Mutating an antibody Fv against a bacterial RNA-binding protein

Our target was an RNA-binding protein from the Terrabacteria group: MSIDGDVIRLGQFLKLADVVEAGSEVKAVLASGSVSVNGEVETRRGRQLRPGDEVTLPGEQLRVG

The starting antibody Fv was: VH: QVQLVQSGAEVKKPGASVKVSCKASGYTSTQRSIHWVRQAPGQGLEWMGRIVPRNGDTKYAPRLQDRVTMTRDTSTSTVYMELSSLRSEDTAVYYCARYAYGPLDAPDYWGQGTTVTVSS VL: DVVMTQSPLSLPVTLGQPASISCKSSQSLLDSDGIIDLNWFQQRPGQSPRRLIYEASNRLSGVPDRFSGSGSGTDFTLKISRVEAEDVGVYYCMQDLERPFTFGQGTRLEIK

This is the structural model for those sequences.
Amino acid sequence: MSIDGDVIRLGQFLKLADVVEAGSEVKAVLASGSVSVNGEVETRRGRQLRPGDEVTLPGEQLRVG
Amino acid sequence: QVQLVQSGAEVKKPGASVKVSCKASGYTSTQRSIHWVRQAPGQGLEWMGRIVPRNGDTKYAPRLQDRVTMTRDTSTSTVYMELSSLRSEDTAVYYCARYAYGPLDAPDYWGQGTTVTVSS
Amino acid sequence: DVVMTQSPLSLPVTLGQPASISCKSSQSLLDSDGIIDLNWFQQRPGQSPRRLIYEASNRLSGVPDRFSGSGSGTDFTLKISRVEAEDVGVYYCMQDLERPFTFGQGTRLEIK
């Protein structure tokens, strides 16, 4: 996944990666503790991501480009 | 650039099935979900469901889930929506769409629409 | 299902004048993190729908800045600061908080 100079939020990123598509699902996935950003569990859909950040899910590892 | 091209108009009798195709080009089709939305004549928009082409995963609107099936063919970058047991109220324009999800993913891309007419 | 209710359903406007469209949801679309699951679409005559606004107030790329979205909770507004001839069409709000995603009934904008 890549961004072109803009800030993307974690919830938007998960939708863009086809992990989820409904806002309620984003909340549920994050609340489960199964998502990490740069090795730390993140539960906020508003967490800002920067180029180079790594988002980890069960079975997936995605880099913000 | 990015295009979603749908199959042509169809005329069907009640009780038949229709299968509408949506061929993606200009991007890697397995990377993005495709949603289906329909619009009856003079009416608003109704979300029908979506398919994830990468793995074939589907979610359908509960009102339609007994009659709708979405499939994909990754070798041709095409997704399909099939609606069975057609009724006159299924007469509509059917759209496929790739939705935008934030600043990097604009704009949405929509197919041109496929008119399905169900009449005796 | 989340019910989306628009007003007015018909909106005649003089060229160059502002237009305002209201949308109400049957439940809050506001997340605890401040994210709002509300979108605005435009459908020009004979064309496919086009999204203008995501997350209540963010314009998609290529959408003119005369379009602005506002609101929170259950009450939302789309504004066009100065209507142009190309703005004729039907405008829909849509929630993507919960499946099935649901649209308002639409507001037909016409030049009078």

Nothing was measured in a lab; the structures and outcomes were all computed predictions.

Round one changed I to V at position L:35. (H: and L: mark the binder's heavy and light chains, each numbered sequentially; target residues have no prefix.) This CDR-L1 isoleucine rested against R9 and R45. When modeled, the mutation appeared to leave binding about the same. Valine reached only R45, and two contacts elsewhere also dropped away, suggesting some slack in the interface. The starting design remained the current lead.

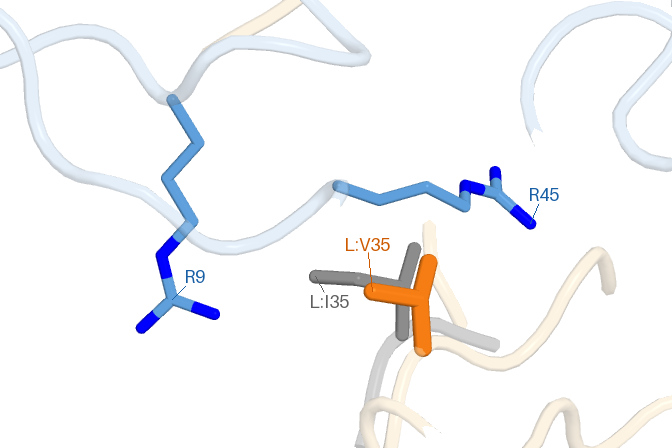
I to V at position L:35 beside R9 and R45, with the old side chain gray, the new one orange and target residues blue. Dashes in these pictures mark polar contacts in a single prediction; only those that persist from model to model count as bonds in the text.

Round two changed D to E at position L:33, where aspartate lay against R44 and R45 and hydrogen-bonded to the R45 backbone. The mutation appeared beneficial to predicted binding and was kept. Glutamate preserved those contacts and added a hydrogen bond to the G46 backbone, probably thanks to its extra methylene. Elsewhere, L:E55 gained a salt bridge to R9.

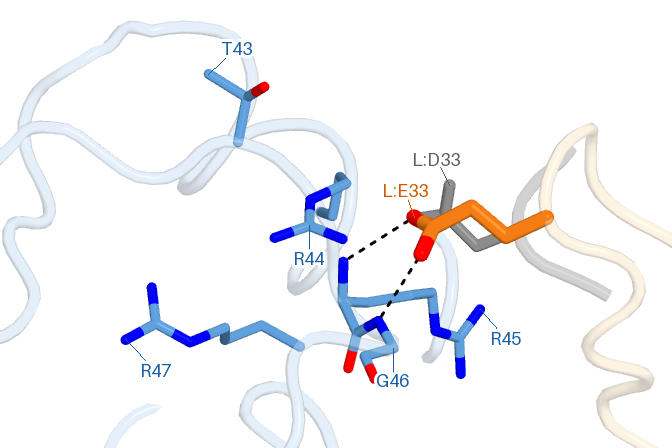
D to E at position L:33, with target residues T43 through R47.

Round three changed R to P at position L:99, a CDR-L3 arginine that formed salt bridges with E21 and E25. Computationally, this binder compared unfavorably with the current lead. It could not be placed reliably on the target. Proline removed the charge, but it also restricts the backbone and may have distorted the loop.

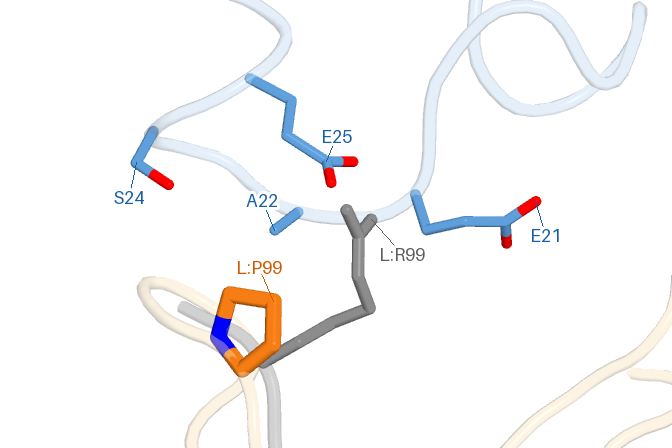
R to P at position L:99, near E21, A22, S24 and E25.

Round four changed D to T at position L:37, whose aspartate formed a salt bridge with R45. In the model, this appeared to impair binding severely, and no dependable pose emerged. A neutral threonine cannot balance an arginine's charge, so I would infer that this pairing was an anchor.

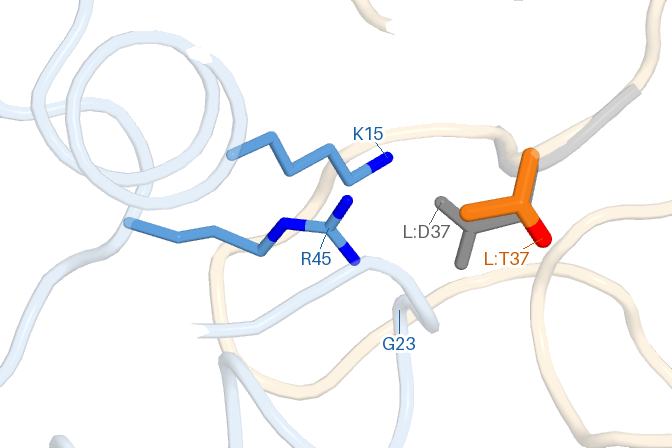
D to T at position L:37, laid onto the earlier pose beside K15, G23 and R45.

Round five combined V to I at position H:52 with R to L at position L:99. The valine touched D18, while the arginine paired with E21 and E25. Together they appeared beneficial to predicted binding, and both entered the current lead. Isoleucine stayed against D18, leucine only grazed A22 and E25, and H:K59 took over the salt bridges to both glutamates. That handover may explain why the arginine was dispensable, and it points toward proline's backbone as the earlier problem. Neither mutation could be credited alone.

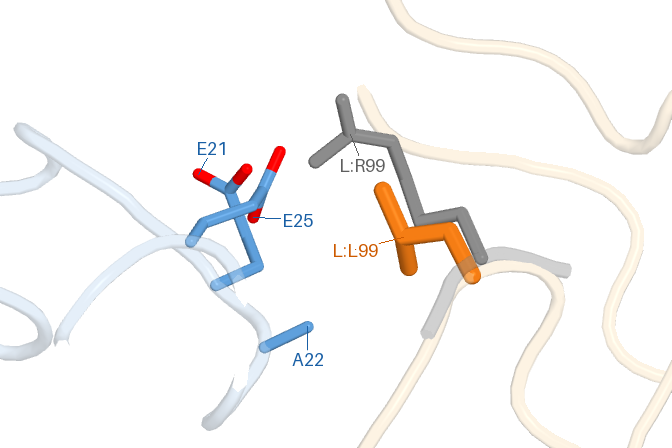
R to L at position L:99, with E21, A22 and E25.

Round six changed R to H at position H:50, a CDR-H2 arginine that lay against E21 and formed a salt bridge with it. Computationally, the variant bound far less well than the current lead. Histidine still touched E21, but the salt bridges to that glutamate from both H:50 and H:K59 vanished. A shorter, mostly neutral side chain apparently could not satisfy the acid.

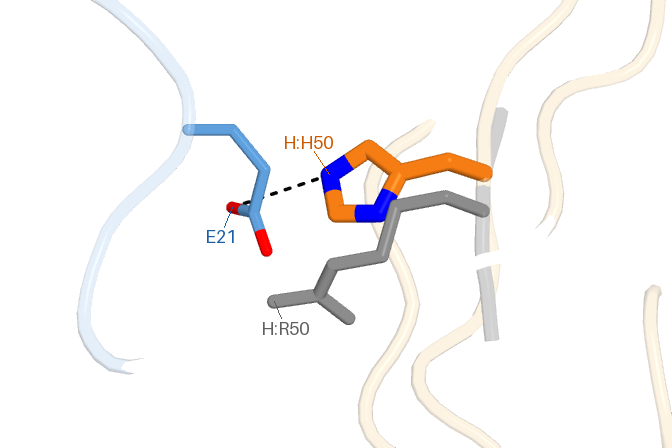
R to H at position H:50, beside E21.

Round seven paired Y to F at position H:101 with D to L at position L:37. The tyrosine sat against K15 and L16, and the aspartate paired with R45. Modeled together, they appeared to impair binding greatly, leaving no trustworthy pose. Given round four, I would suspect the missing aspartate, although this round alone could not separate the two.

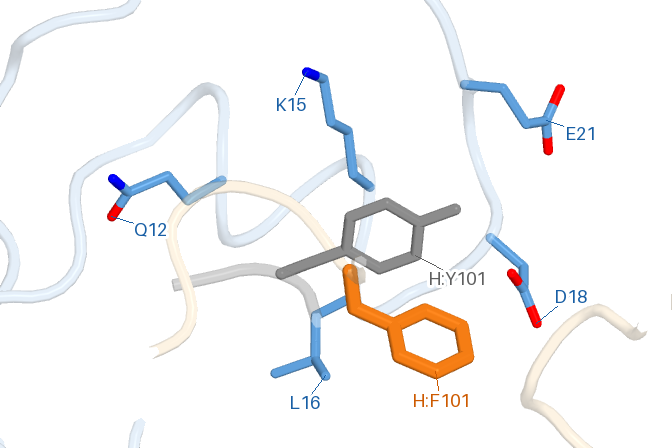
Y to F at position H:101, laid onto the earlier pose near Q12, K15 and L16.

Round eight changed E to R at position L:55 in CDR-L2, where glutamate hydrogen-bonded to Q12. The charge reversal appeared highly detrimental to predicted binding. Arginine lost that bond and leaned on L16 instead, while L:D31 came away from K27. A positive charge was probably unwelcome on a surface that already held R9 and K15.

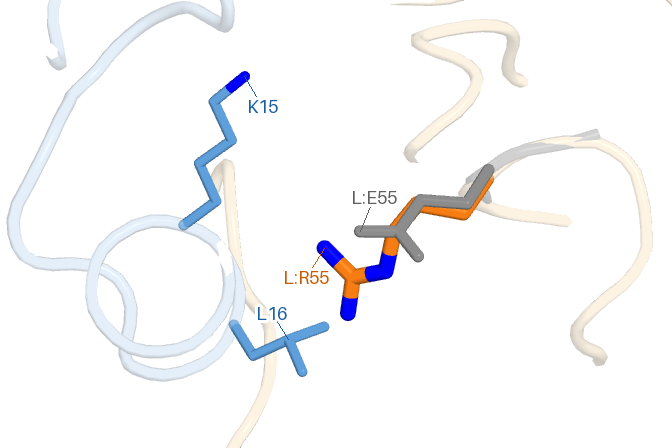
E to R at position L:55 near K15 and L16, with the old binder laid onto the new pose.

Round nine changed E back to D at position L:33. The glutamate contacted R44 and R45 and hydrogen-bonded to the backbone of R45 and G46. Computationally, the reverted binder bound less well than the current lead. Aspartate kept the other contacts but lost the G46 bond, which supported the idea that reach mattered here, since the charge was unchanged.

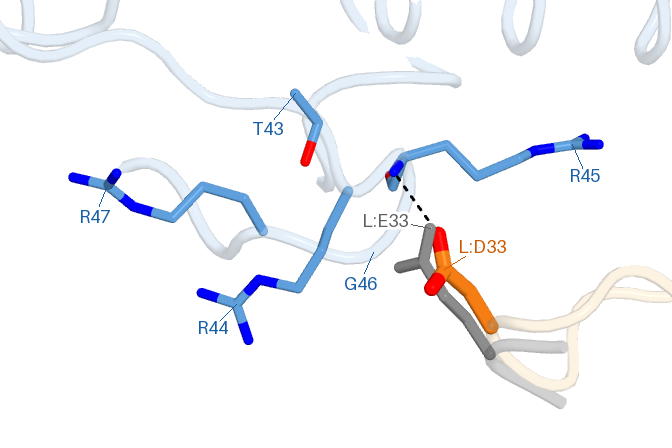
E to D at position L:33, with R44, R45 and G46.

Round ten changed Q to R at position H:31, a CDR-H1 glutamine that only brushed D18. As modeled, the mutation appeared to impair binding. Arginine made the same marginal contact and formed no salt bridge, so the contacts did not explain the loss.

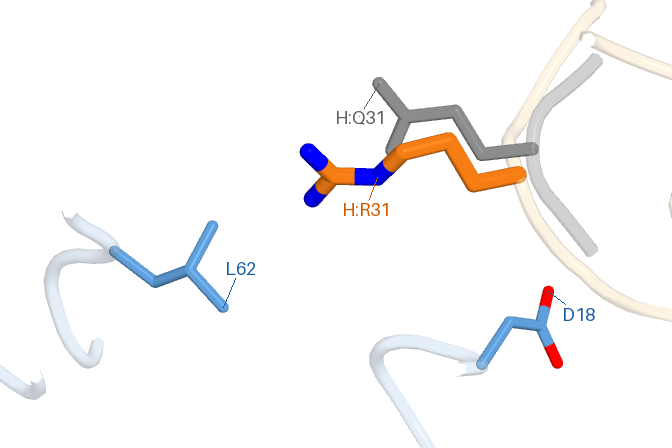
Q to R at position H:31, with target residues D18 and L62.

Round eleven changed P to S at position H:107, a CDR-H3 proline with no consistent target contact. This appeared beneficial to computed binding, and serine joined the current lead. It made no lasting contact either, although H:K59 now also nestled against E21. Removing proline may have let the loop settle differently, but the contacts offered no direct explanation.

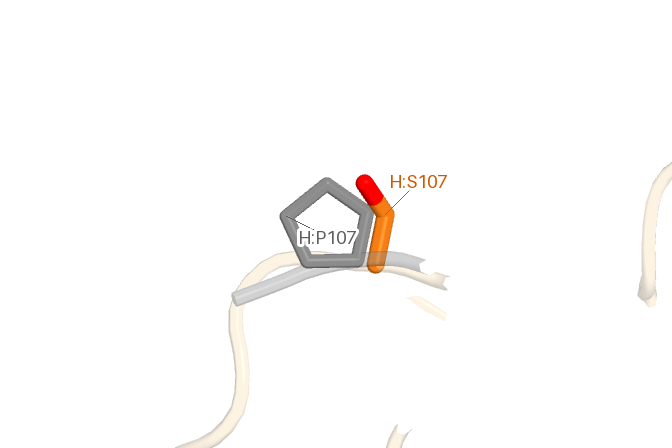
P to S at position H:107, with no target residue close enough to draw.

Round twelve combined Y to E at position H:101 with I to D at position L:35. The tyrosine covered K15 and L16, and the isoleucine lay along R45. Computationally, this binder fared far worse than the current lead and had no reliable placement. Acids near lysine and arginine might sound attractive, but one or both sites probably needed nonpolar surface against the target's carbon chains.

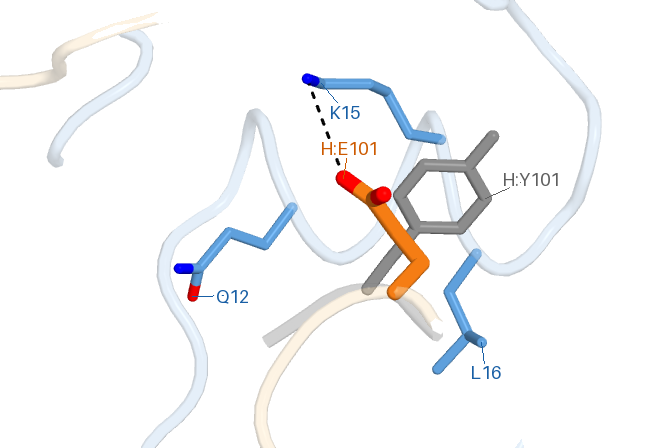
Y to E at position H:101, near Q12, K15 and L16.

Round thirteen changed H to Y at position H:35 and E to Y at position L:33. The histidine skimmed E21, while the glutamate engaged R44, R45 and G46. In the model, the pair appeared to impair binding sharply. H:Y35 remained marginal, and L:Y33 touched both arginines but lost the backbone hydrogen bonds. That loss was a plausible cause, though added bulk at H:35 could have contributed.

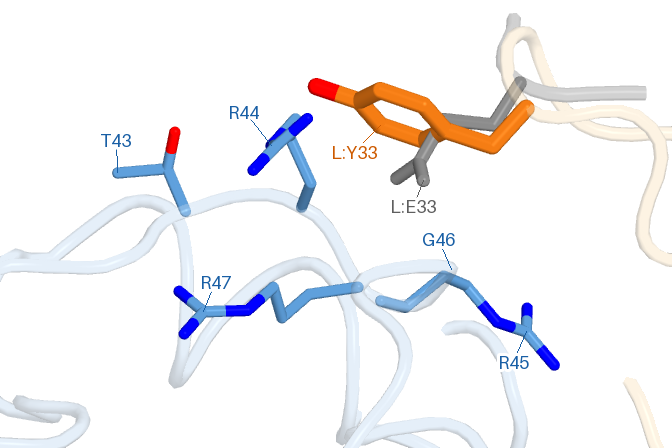
E to Y at position L:33, with target residues T43 through R47.

Round fourteen changed L to Q at position L:97 and F to V at position L:101. The leucine rested on S24 and hydrogen-bonded through its backbone to G23 and S24; the phenylalanine covered E21 and A22. The combination appeared strongly detrimental to predicted binding. The backbone bonds survived, but glutamine lost the packing and valine made no persistent contact. New contacts from L:E98 and L:L99 apparently could not replace what one or both hydrophobic side chains had supplied.

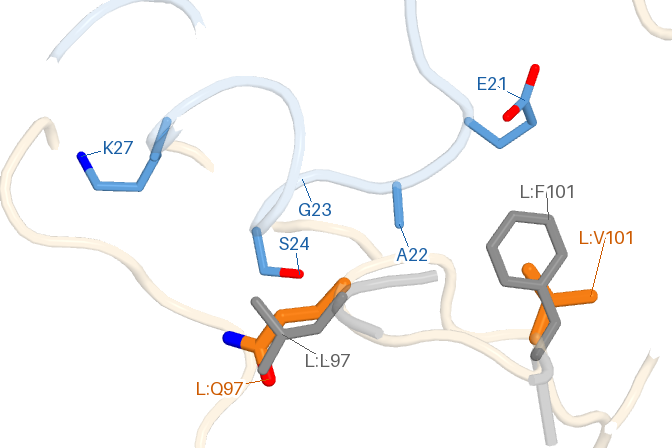
L to Q at position L:97 and F to V at position L:101, with E21 through S24 and K27.

Round fifteen paired R to Y at position H:50 with F to R at position L:101. The original arginine formed a salt bridge with E21, and the phenylalanine lay over E21 and A22. Computationally, the variant bound much less favorably than the current lead, with no credible pose. The charge and the aromatic ring seemingly could not trade places around E21.

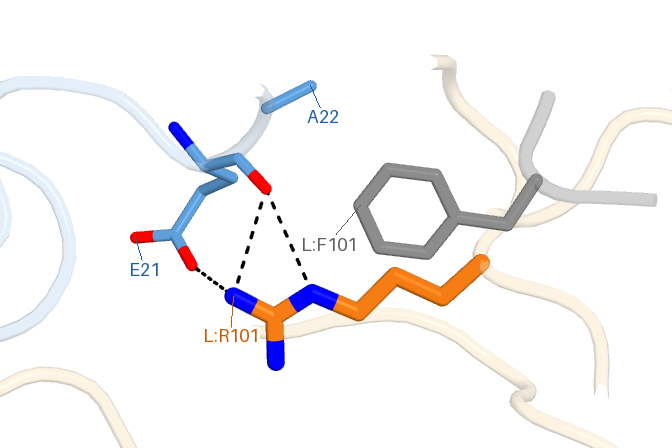
F to R at position L:101, beside E21 and A22.

Round sixteen changed Q to E at position H:31, where glutamine scarcely reached D18. When modeled, this appeared to leave binding essentially unaffected, and it was not kept. Glutamate was just as peripheral. The site thus seemed to tolerate an acid better than arginine, which simple attraction to D18 could not explain.

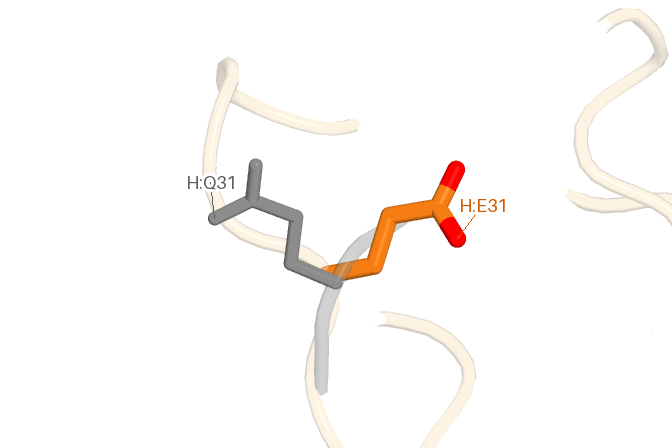
Q to E at position H:31, with no target residue near enough to show.

Round seventeen combined Y to F at position H:101 with D to S at position H:105. The tyrosine contacted K15 and L16, and the aspartate grazed L16. The pair appeared inconsequential for predicted binding, so the current lead stood. Phenylalanine retained only K15, serine had no regular contact, and H:L104 lost its contact with I8. The tyrosine hydroxyl therefore looked dispensable, strengthening the suspicion that L:37 drove the loss in round seven.

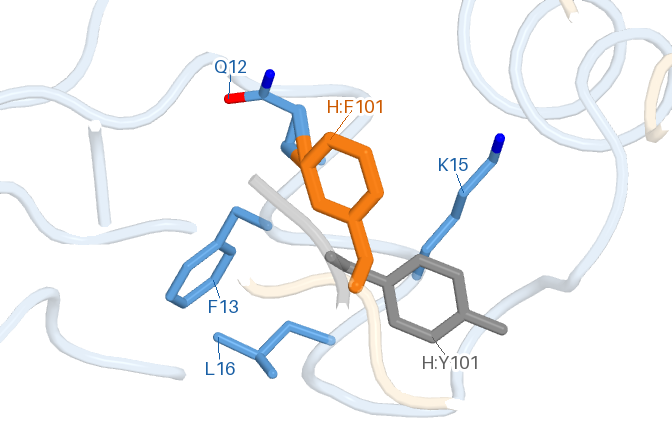
Y to F at position H:101, with Q12, F13, K15 and L16.

The best design overall came from round eleven and was predicted to bind far better than the start. It carried D to E at position L:33, R to L at position L:99, V to I at position H:52 and P to S at position H:107.

Its sequence was: VH: QVQLVQSGAEVKKPGASVKVSCKASGYTSTQRSIHWVRQAPGQGLEWMGRIIPRNGDTKYAPRLQDRVTMTRDTSTSTVYMELSSLRSEDTAVYYCARYAYGPLDASDYWGQGTTVTVSS VL: DVVMTQSPLSLPVTLGQPASISCKSSQSLLDSEGIIDLNWFQQRPGQSPRRLIYEASNRLSGVPDRFSGSGSGTDFTLKISRVEAEDVGVYYCMQDLELPFTFGQGTRLEIK

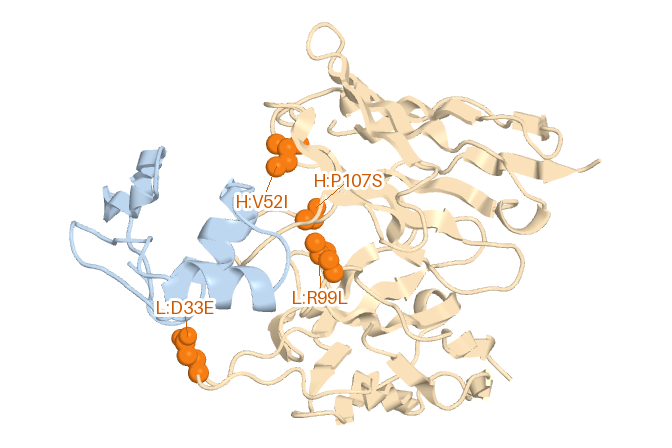
The whole final complex, with the target pale blue, the binder pale orange and side chains that differ from the start as orange spheres.

So what did this target want? On its basic side, the predictions favored well-placed light-chain acids: L:D37 against R45, L:E55 by R9 and Q12, and a glutamate at L:33 long enough to reach the G46 backbone. L:D31 and L:D96 also formed salt bridges, with R45 and K15, but were never varied. On its acidic side, they favored heavy-chain bases, with H:R50 at E21 and H:K59 spanning E21 and E25.

Around those charges, the predictions favored packing from an aromatic ring at H:101, isoleucine or valine at L:35, and the pair L:L97 and L:F101. They also preferred H:I52 together with L:L99, and serine over proline at H:107. They argued against neutralizing L:37 or H:50, reversing the charge at L:55, shortening L:33, placing proline at L:99 or arginine at H:31, and turning the packing residues H:Y101 and L:I35 together into acids merely because positive charges lay nearby.